# A helical minibinder against ribonuclease VapC9, one mutant at a time

Our starting design is a 94-residue minibinder that rests its first and fourth helices on a mostly helical face of the target, ribonuclease VapC9 from Euryarchaeota. Every structure and binding effect here is evaluated in silico rather than measured.

Here is the target: MATDRDGCADRVSILLDANALMIPFQFRVDLFEELRNLIGAYEPLILTEVIQELRGLSRGRGKGGSAARSALLLADRCLETGSGYSDGTVDEKILRFAGEHGCMVCTNDRDLRDSLLSRGIPVITLMQQKKLGILRR

And here is the starting binder: SEEEEAEGERALERLFMAIVDEAHRIIDEYLADPELRKDTRAEMRREMRRRLRRLLDEALRESPVASRRKAEWLLNFFTEIGVRTALKQIRDLQ

Modelled complex:
């Protein structure tokens, strides 16, 4: 069964949401090095919609704005791609994109994590000891 | 003490915020100045590291941070990210 051609690559694609890119600011963890340690070679992806969300947050003052500005620097490490959907929340676009393209998703957002897992999409998240882990159904 | 640990964590957080903002300023300088865009990657890295190192040194003179190892990590991490971001954004200028 090899009918899905849009996600067939040698490397795992990992879709990063906004709060995942804030991990280095919040927890002082090298997110990309830890992803490499966890899963080996991978392609980091970011939706254009997530970058737009971060730009909005980056104008804020205080810790939230700084976290978003930090995340924007990290976003340039990712391959940017549009979700392909004009409607819906950013989270909904992440869910649909990951399901259709066979991505894993890196996020610390509990609600998004639970939604991804319910759809059989593997989730990478930061565990209590500041180590990344993979969650699967 | 708990107070000393809390002050050290706040100092490290302030350093983090300063490093992020300085990296953005340096990138903006490179984007605005065609002469700076002639820098090699190595020259750009040295300048980025030099300016971020200055922030780290100033922070340490003002107060201890919770972890000097983490402060050095921040310096190294954002030096490399800053250079990569600057080079990508320069490329996008055409």
């Amino acid at each position: 069964m090899a009918t899905d051609r849009d996600g067939c690559a040698d490397r795992v694609s990992i879709l990063l949401d906004a709060n995942a890119l804030m991990i280095p600011f919040q927890f002082r963890v090298d997110l990309f090095e830890e992803l490499r340690n966890l899963i080996g070679a991978y392609e980091p992806l970011i939706l254009t919609e997530v970058i737009q969300e971060l730009r909005g947050l980056s104008r804020g003052r205080g810790k939230g704005g700084s976290a978003a500005r930090s995340a924007l620097l990290l976003a340039d490490r990712c391959l940017e791609t549009g979700s392909g959907y004009s409607d819906g929340t950013v989270d909904e676009k992440i869910l649909r994109f990951a399901g259709e393209h066979g991505c894993m998703v890196c996020t610390n957002d509990r609600d998004l994590r639970d939604s991804l897992l319910s759809r059989g999409i593997p989730v990478i998240t930061l565990m209590q000891q500041k180590k990344l882990g993979i969650l699967r159904r | 003490s708990e107070e000393e640990e809390a002050e050290g964590e706040r100092a490290l957080e302030r350093l983090f915020m300063a490093i992020v903002d300085e990296a953005h300023r340096i990138i903006d300088e490179y984007l605005a100045d065609p002469e700076l865009r002639k820098d090699t990657r190595a020259e750009m890295r040295r300048e980025m590291r030099r300016r971020l190192r200055r922030l780290l040194d100033e922070a340490l003179r003002e107060s201890p941070v919770a972890s000097r190892r983490k402060a050095e990590w921040l310096l190294n991490f954002f030096t490399e990210i800053g250079v990569r971001t600057a080079l990508k954004q320069i490329r996008d200028l055409q």

On binder helix 1, F16 and M17 lie against target F25, while E9, E13 and D21 form salt bridges with target R28, K63 and R69, respectively. On helix 4, W73 covers the target loop from R28 to D30, and F77, F78 and I81 gather around target L73 and L74. Farther along, binder K88 pairs with target D76. This design is our current lead.

## 1. F78Y

Variant F78Y behaves, in prediction, as a greatly improved binder. The original phenylalanine on helix 4 rests on target L73. Tyrosine keeps that contact, and also packs against target S70 and hydrogen-bonds to it. Neighboring contacts shift too, with binder V20 now reaching target F25. The likely benefit is that the hydroxyl finds a polar partner while the ring stays packed. We carry F78Y forward in the current lead.

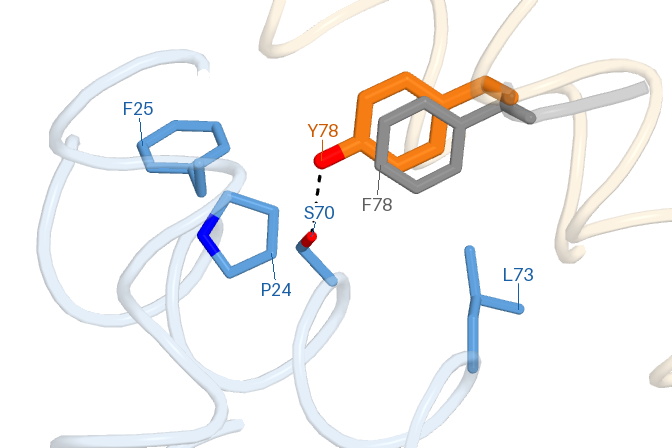
F78Y beside target S70 and L73, with the old side chain gray, the new one orange and target residues blue. These views use one predicted model apiece and draw its polar contacts as dashes; only those that persist from model to model count as bonds in the text.

## 2. Y78I

In the Y78I variant, the binder's predicted hold on the target is far weaker than the current lead's. The complex has no reliable pose, so we cannot inspect new contacts. Isoleucine is short, branched and without a hydroxyl, and presumably cannot span target L73 and S70 as tyrosine does.

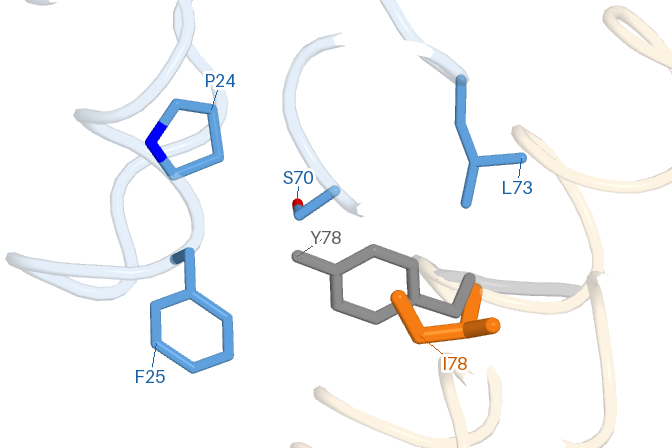
Y78I, laid onto the earlier design's pose, near target S70 and L73.

## 3. A23V and E47D

After A23V and E47D, we expect about the same affinity as the current lead. On helix 1, alanine only grazes target L73, and valine settles against it. Position 47, on helix 3, makes no lasting target contact with either acid. The extra packing brings the pair no evident benefit, and we keep neither substitution.

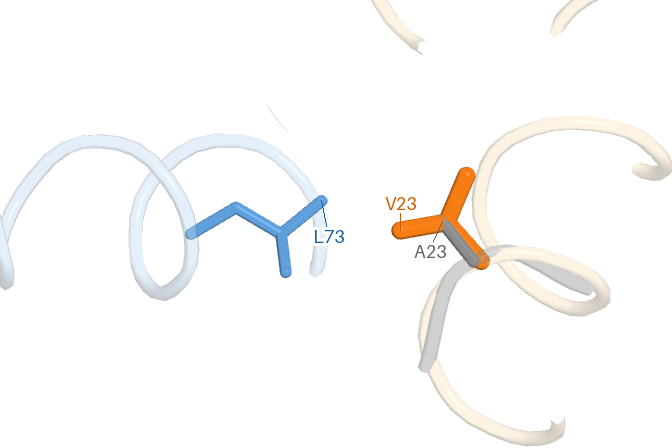
A23V next to target L73.

## 4. H24A

Now consider H24A, for which predicted binding worsens. This histidine on helix 1 hydrogen-bonds to the backbone of target R69 and leans on both R69 and L73. Alanine maintains none of that. The side chain seems useful because it offers a flat packing surface and a polar nitrogen together, so H24 stays.

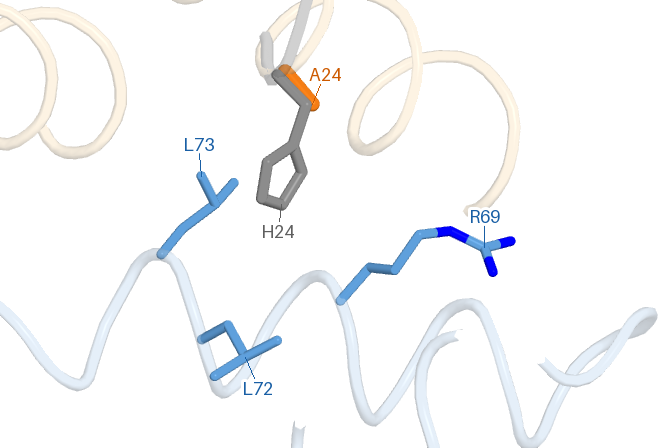
H24A with target R69, L72 and L73.

## 5. Y78P

Variant Y78P is modelled as a severely compromised binder. No trustworthy arrangement of the complex emerges, leaving us to reason from chemistry. Proline lacks the aromatic ring and hydroxyl that meet target L73 and S70. It also lacks a backbone NH, so it may distort helix 4.

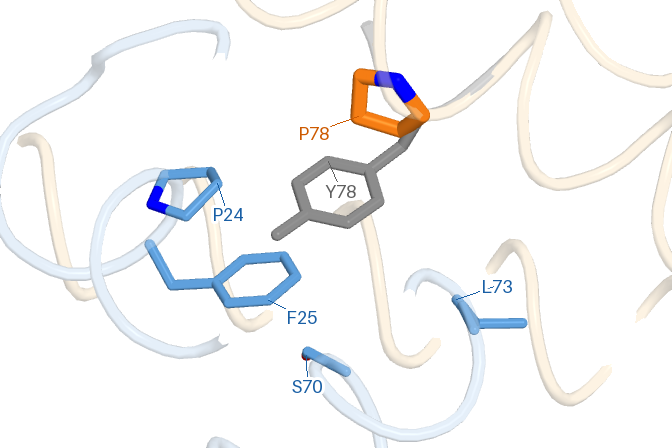
Y78P with target P24, F25, S70 and L73.

## 6. F16Y and K70T

With F16Y and K70T, the binder's computed grip is much weaker. At position 16 on helix 1, tyrosine preserves the packing on target F25 and R28 and adds a hydrogen bond to R28. On helix 4, threonine removes a positive charge near that arginine and hardly reaches it. Both sound helpful, but binder M17 loses its packing on target F25, and binder H24 its packing on target R69. Helix 1 may sit less well, though we cannot assign that to either substitution.

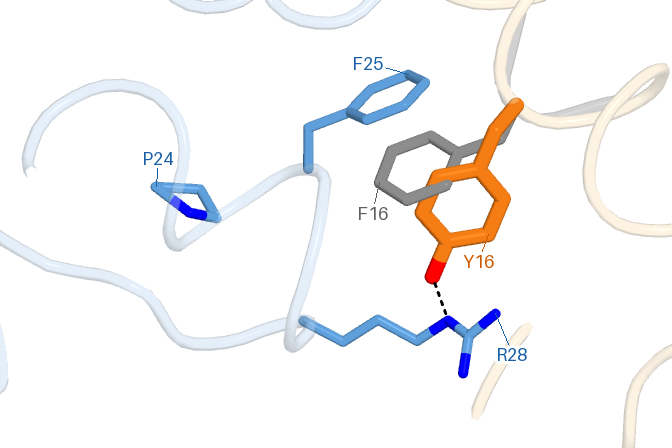
F16Y among target P24, F25 and R28.

## 7. F77W

After F77W, the binder shows a large loss in predicted affinity. Phenylalanine here on helix 4 nestles among target P24, D30 and L74. Tryptophan touches the same residues and adds a hydrogen bond to D30, so the contacts do not explain the loss. Perhaps the larger ring fits awkwardly. Notice that an added hydrogen bond is no guarantee of a better design.

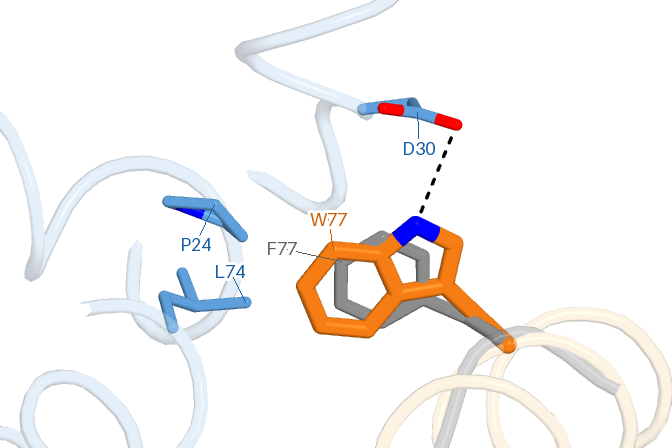
F77W among target P24, D30 and L74.

## 8. Y78S and K88N

Next come Y78S and K88N, and modelled binding worsens sharply. The mutant cannot be placed on the target with confidence. Serine retains a hydroxyl but lacks the ring that carries it out to target S70, and asparagine lacks the charge for a salt bridge with target D76. Either change to helix 4, or both, could be responsible.

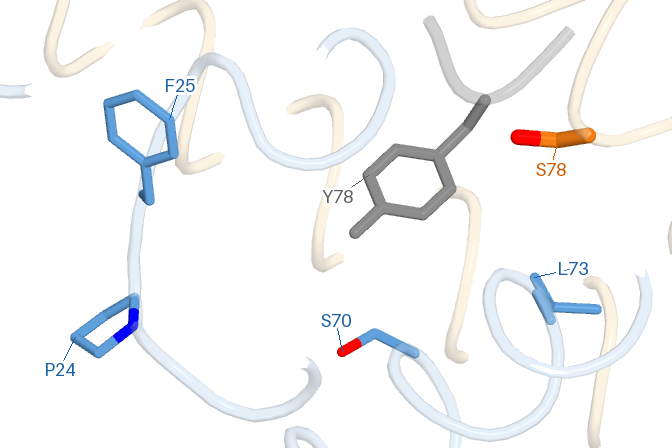
Y78S in the vicinity of target S70 and L73.

## 9. Y78E

Variant Y78E comes out as a much poorer binder in prediction. Its position on the target is uncertain. Glutamate can accept hydrogen bonds, but it would put a charge where the tyrosine ring meets hydrophobic target L73. Stripping water from that charge is probably costly.

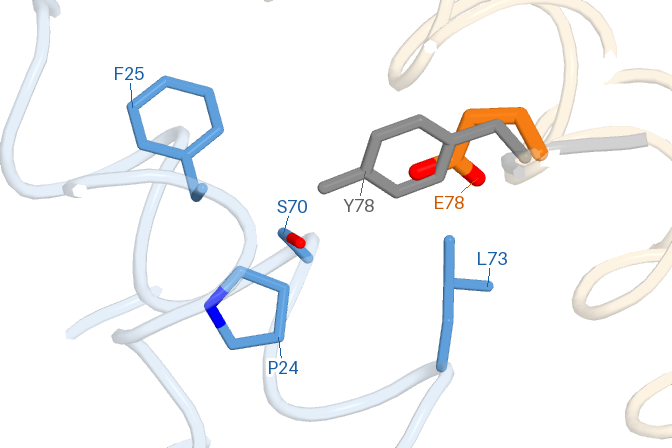
Y78E, superimposed on the earlier design's pose, with target S70 and L73.

## 10. K70L

In the K70L variant, the predicted hold is essentially unchanged. The lysine on helix 4 sits near target R28, positive beside positive, whereas leucine merely brushes it. Removing that apparent repulsion does little, perhaps because flexible, solvated side chains already accommodate it. The current lead keeps K70.

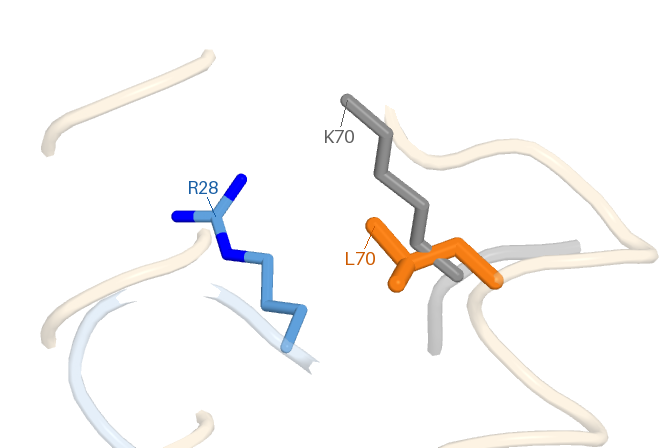
K70L beside target R28.

## 11. I27Y

After I27Y, expected affinity falls far below that of the current lead. This isoleucine on helix 1 scarcely reaches target L73, and tyrosine has no consistent target contact. So small a difference does not account for the result. One possibility is that the bulky ring disturbs packing between the binder's own helices.

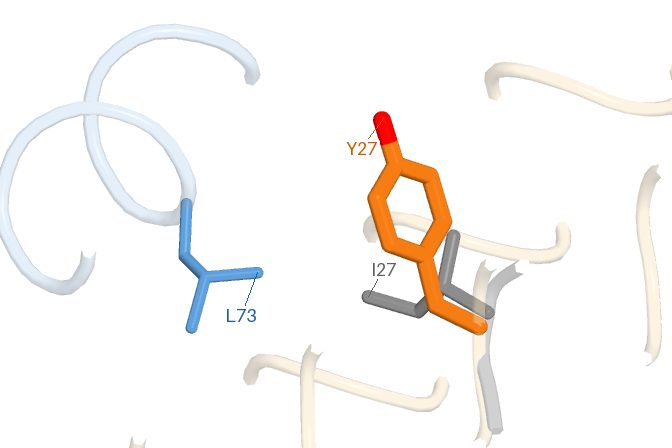
I27Y shown with target L73.

## 12. M17Q

We turn to M17Q, where computed binding worsens. Methionine on helix 1 lies across target F25, G62 and S66. Glutamine still meets F25 and S66 but loses G62. The two side chains are similar in length, which suggests that this patch prefers a pliable, nonpolar group to an amide.

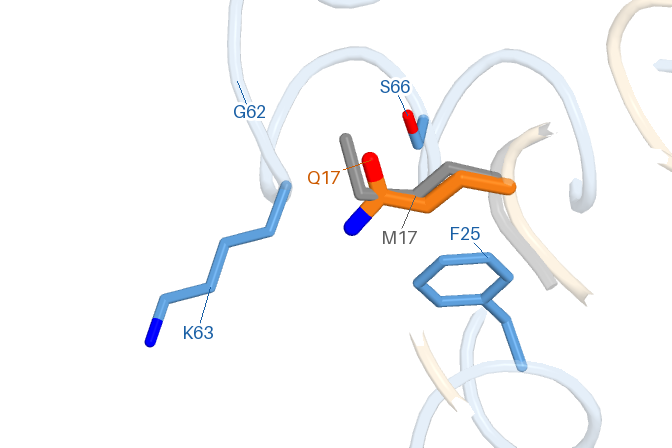
M17Q with target F25, G62, K63 and S66.

## 13. E9K and E13L

The mutant carrying E9K and E13L is predicted to bind about as well as the current lead. On helix 1, position 9 gives up its salt bridge with target R28. Position 13 loses its bridge with target K63, although leucine still packs there and also reaches target F25. Either these bridges matter little or the new packing offsets their loss. Neither substitution goes forward.

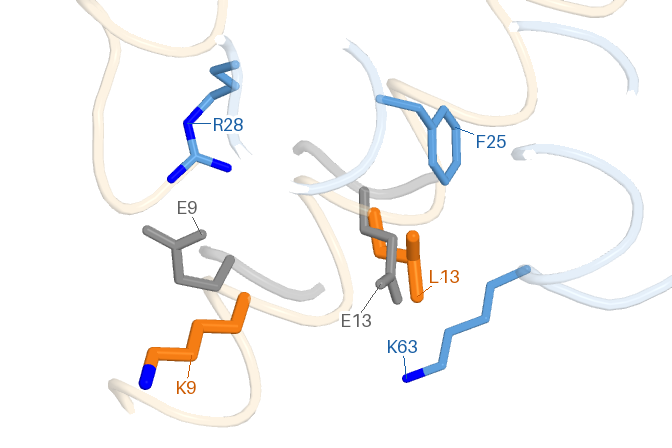
E13L and E9K with target F25, R28 and K63.

## 14. D21Y and R84W

With D21Y and R84W, the modelled hold is far weaker. On helix 1, the aspartate's salt bridge with target R69 gives way to a glancing tyrosine contact. On helix 4, tryptophan keeps the packing on target R77 without arginine's like charge, and binder I81 now meets R77 too. The lost bridge is a plausible cause, but so is the bulk of either new ring.

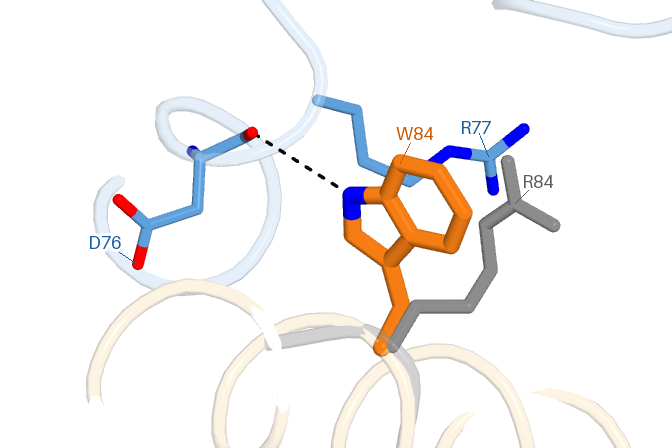
R84W near target D76 and R77.

## 15. D21E and R84D

After D21E and R84D, predicted affinity is roughly level with the current lead. Glutamate preserves the salt bridge to target R69 and adds packing. Aspartate at 84 only skims target R77, which binder I81 again reaches. Set beside the previous mutant, this is consistent with a preference for an acid at 21, although position 84 differs too. The current lead stands.

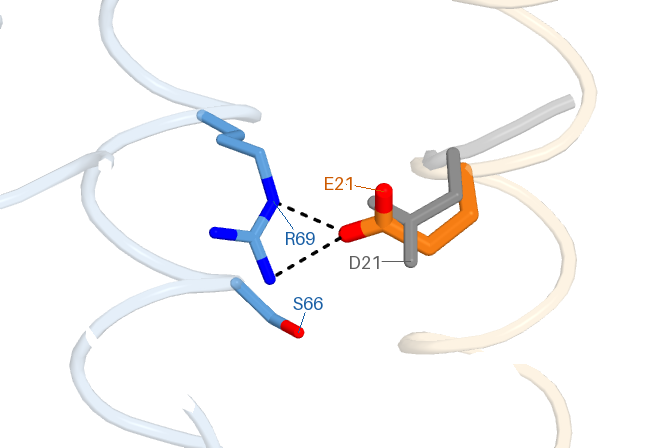
D21E near target S66 and R69.

## 16. F16L and T85A

Now take F16L and T85A, for which predicted binding improves. Leucine on helix 1 stays against target F25 but lets go of target R28. Alanine on helix 4 still packs on target L73 and D76, while losing threonine's hydrogen bond to the L73 backbone. Lost contacts hardly explain a gain; smaller side chains may let the helices settle more comfortably. We cannot divide the credit, and both substitutions join F78Y in the current lead.

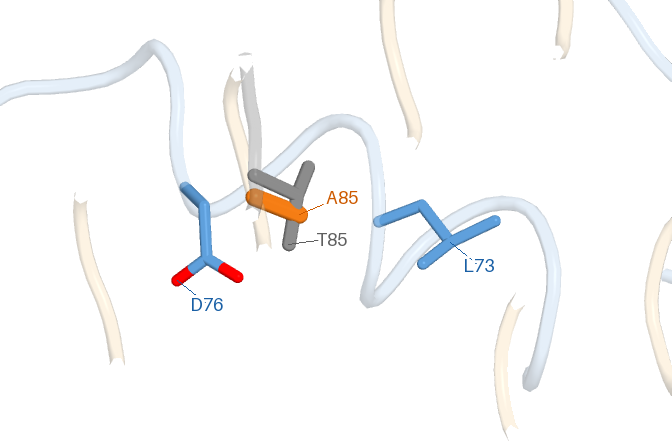
T85A beside target L73 and D76.

## 17. L16I and K88L

The mutant with L16I and K88L is computed to be a far weaker binder than the current lead. It yields no dependable pose. Isoleucine branches closer to the backbone than leucine and may meet target F25 less well, while leucine at 88 cannot form the salt bridge with target D76. Both mutants that replace K88 fare badly, but neither changes it alone.

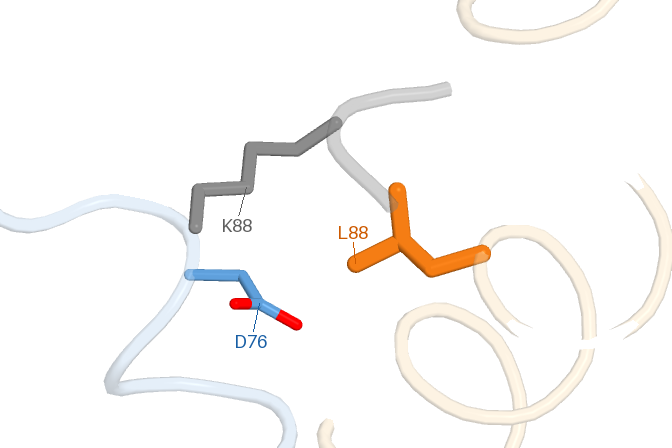
K88L, placed on the earlier design's pose, with target D76.

## 18. Y78M

In the Y78M variant, the expected hold on the target is much weaker. Methionine loses the hydrogen bond and packing at target S70 and makes only slight contact with target L73. Next door, binder F77 comes away from target L74. A flexible hydrophobic chain apparently cannot stand in for a rigid ring with a polar tip.

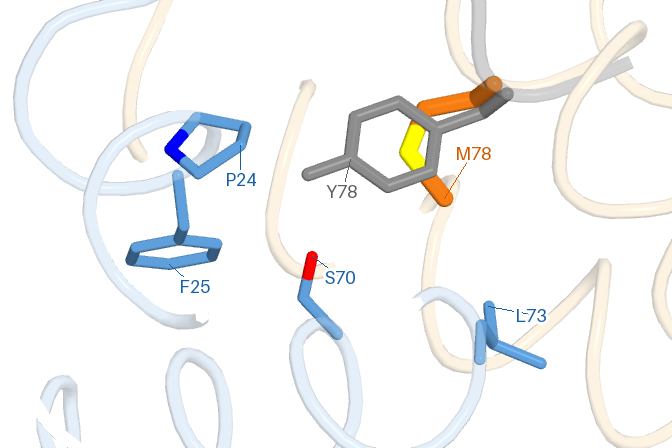
Y78M shown with target P24, F25, S70 and L73.

## 19. E9Y and V20L

After E9Y and V20L, predicted affinity drops steeply. Tyrosine at 9 loses the salt bridge with target R28 and finds no stable replacement. Leucine at 20, also on helix 1, keeps target F25 and S70 but trades R69 for S66. Binder M17 loses target G62, and binder K70 is no longer near target R28. Since the E9 bridge was lost without net harm in mutant 13, crowding at 20 is the likelier cause, though it is not isolated.

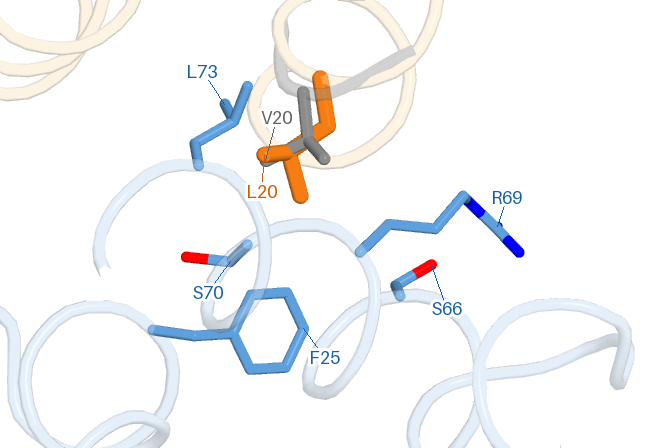
V20L among target F25, S66, R69, S70 and L73.

## What this target wants from a binder

The best design overall is mutant 16, which carries F16L, F78Y and T85A and is predicted to bind far better than the start, with a confidently modelled interface.

Here is its sequence: SEEEEAEGERALERLLMAIVDEAHRIIDEYLADPELRKDTRAEMRREMRRRLRRLLDEALRESPVASRRKAEWLLNFYTEIGVRAALKQIRDLQ

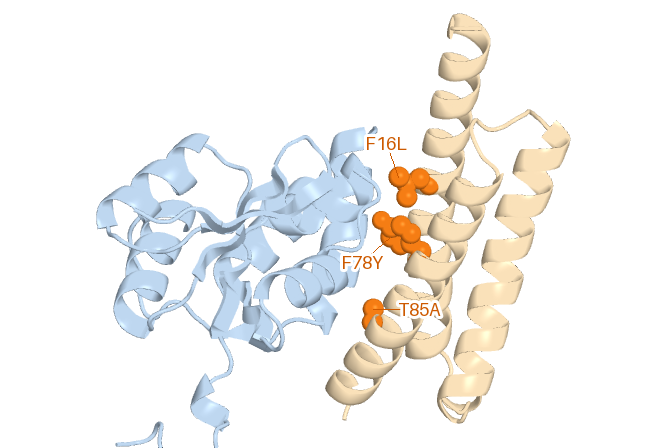
The whole final complex, with the target pale blue, the binder pale orange and the side chains changed by F16L, F78Y and T85A as orange spheres.

Above all, the predictions favor tyrosine at binder position 78, with its ring on target L73 and its hydroxyl at target S70. Around it, they favor phenylalanine at 77 against target P24 and L74, methionine at 17 across target F25 and G62, and histidine at 24 reaching the backbone of target R69.

With less certainty, because the substitutions come in pairs, they favor leucine at binder position 16 together with alanine at 85, a compact valine at 20, an acid at 21 facing target R69, and lysine at 88 facing target D76. The binder's charges at 9, 13, 70 and 84 look more negotiable.

They argue against replacing the binder's Y78, putting an amide at 17, trimming 24 to alanine, or introducing bulkier aromatics at 27 and 77. On this surface, how well a side chain fits appears to matter more than how many contacts it adds.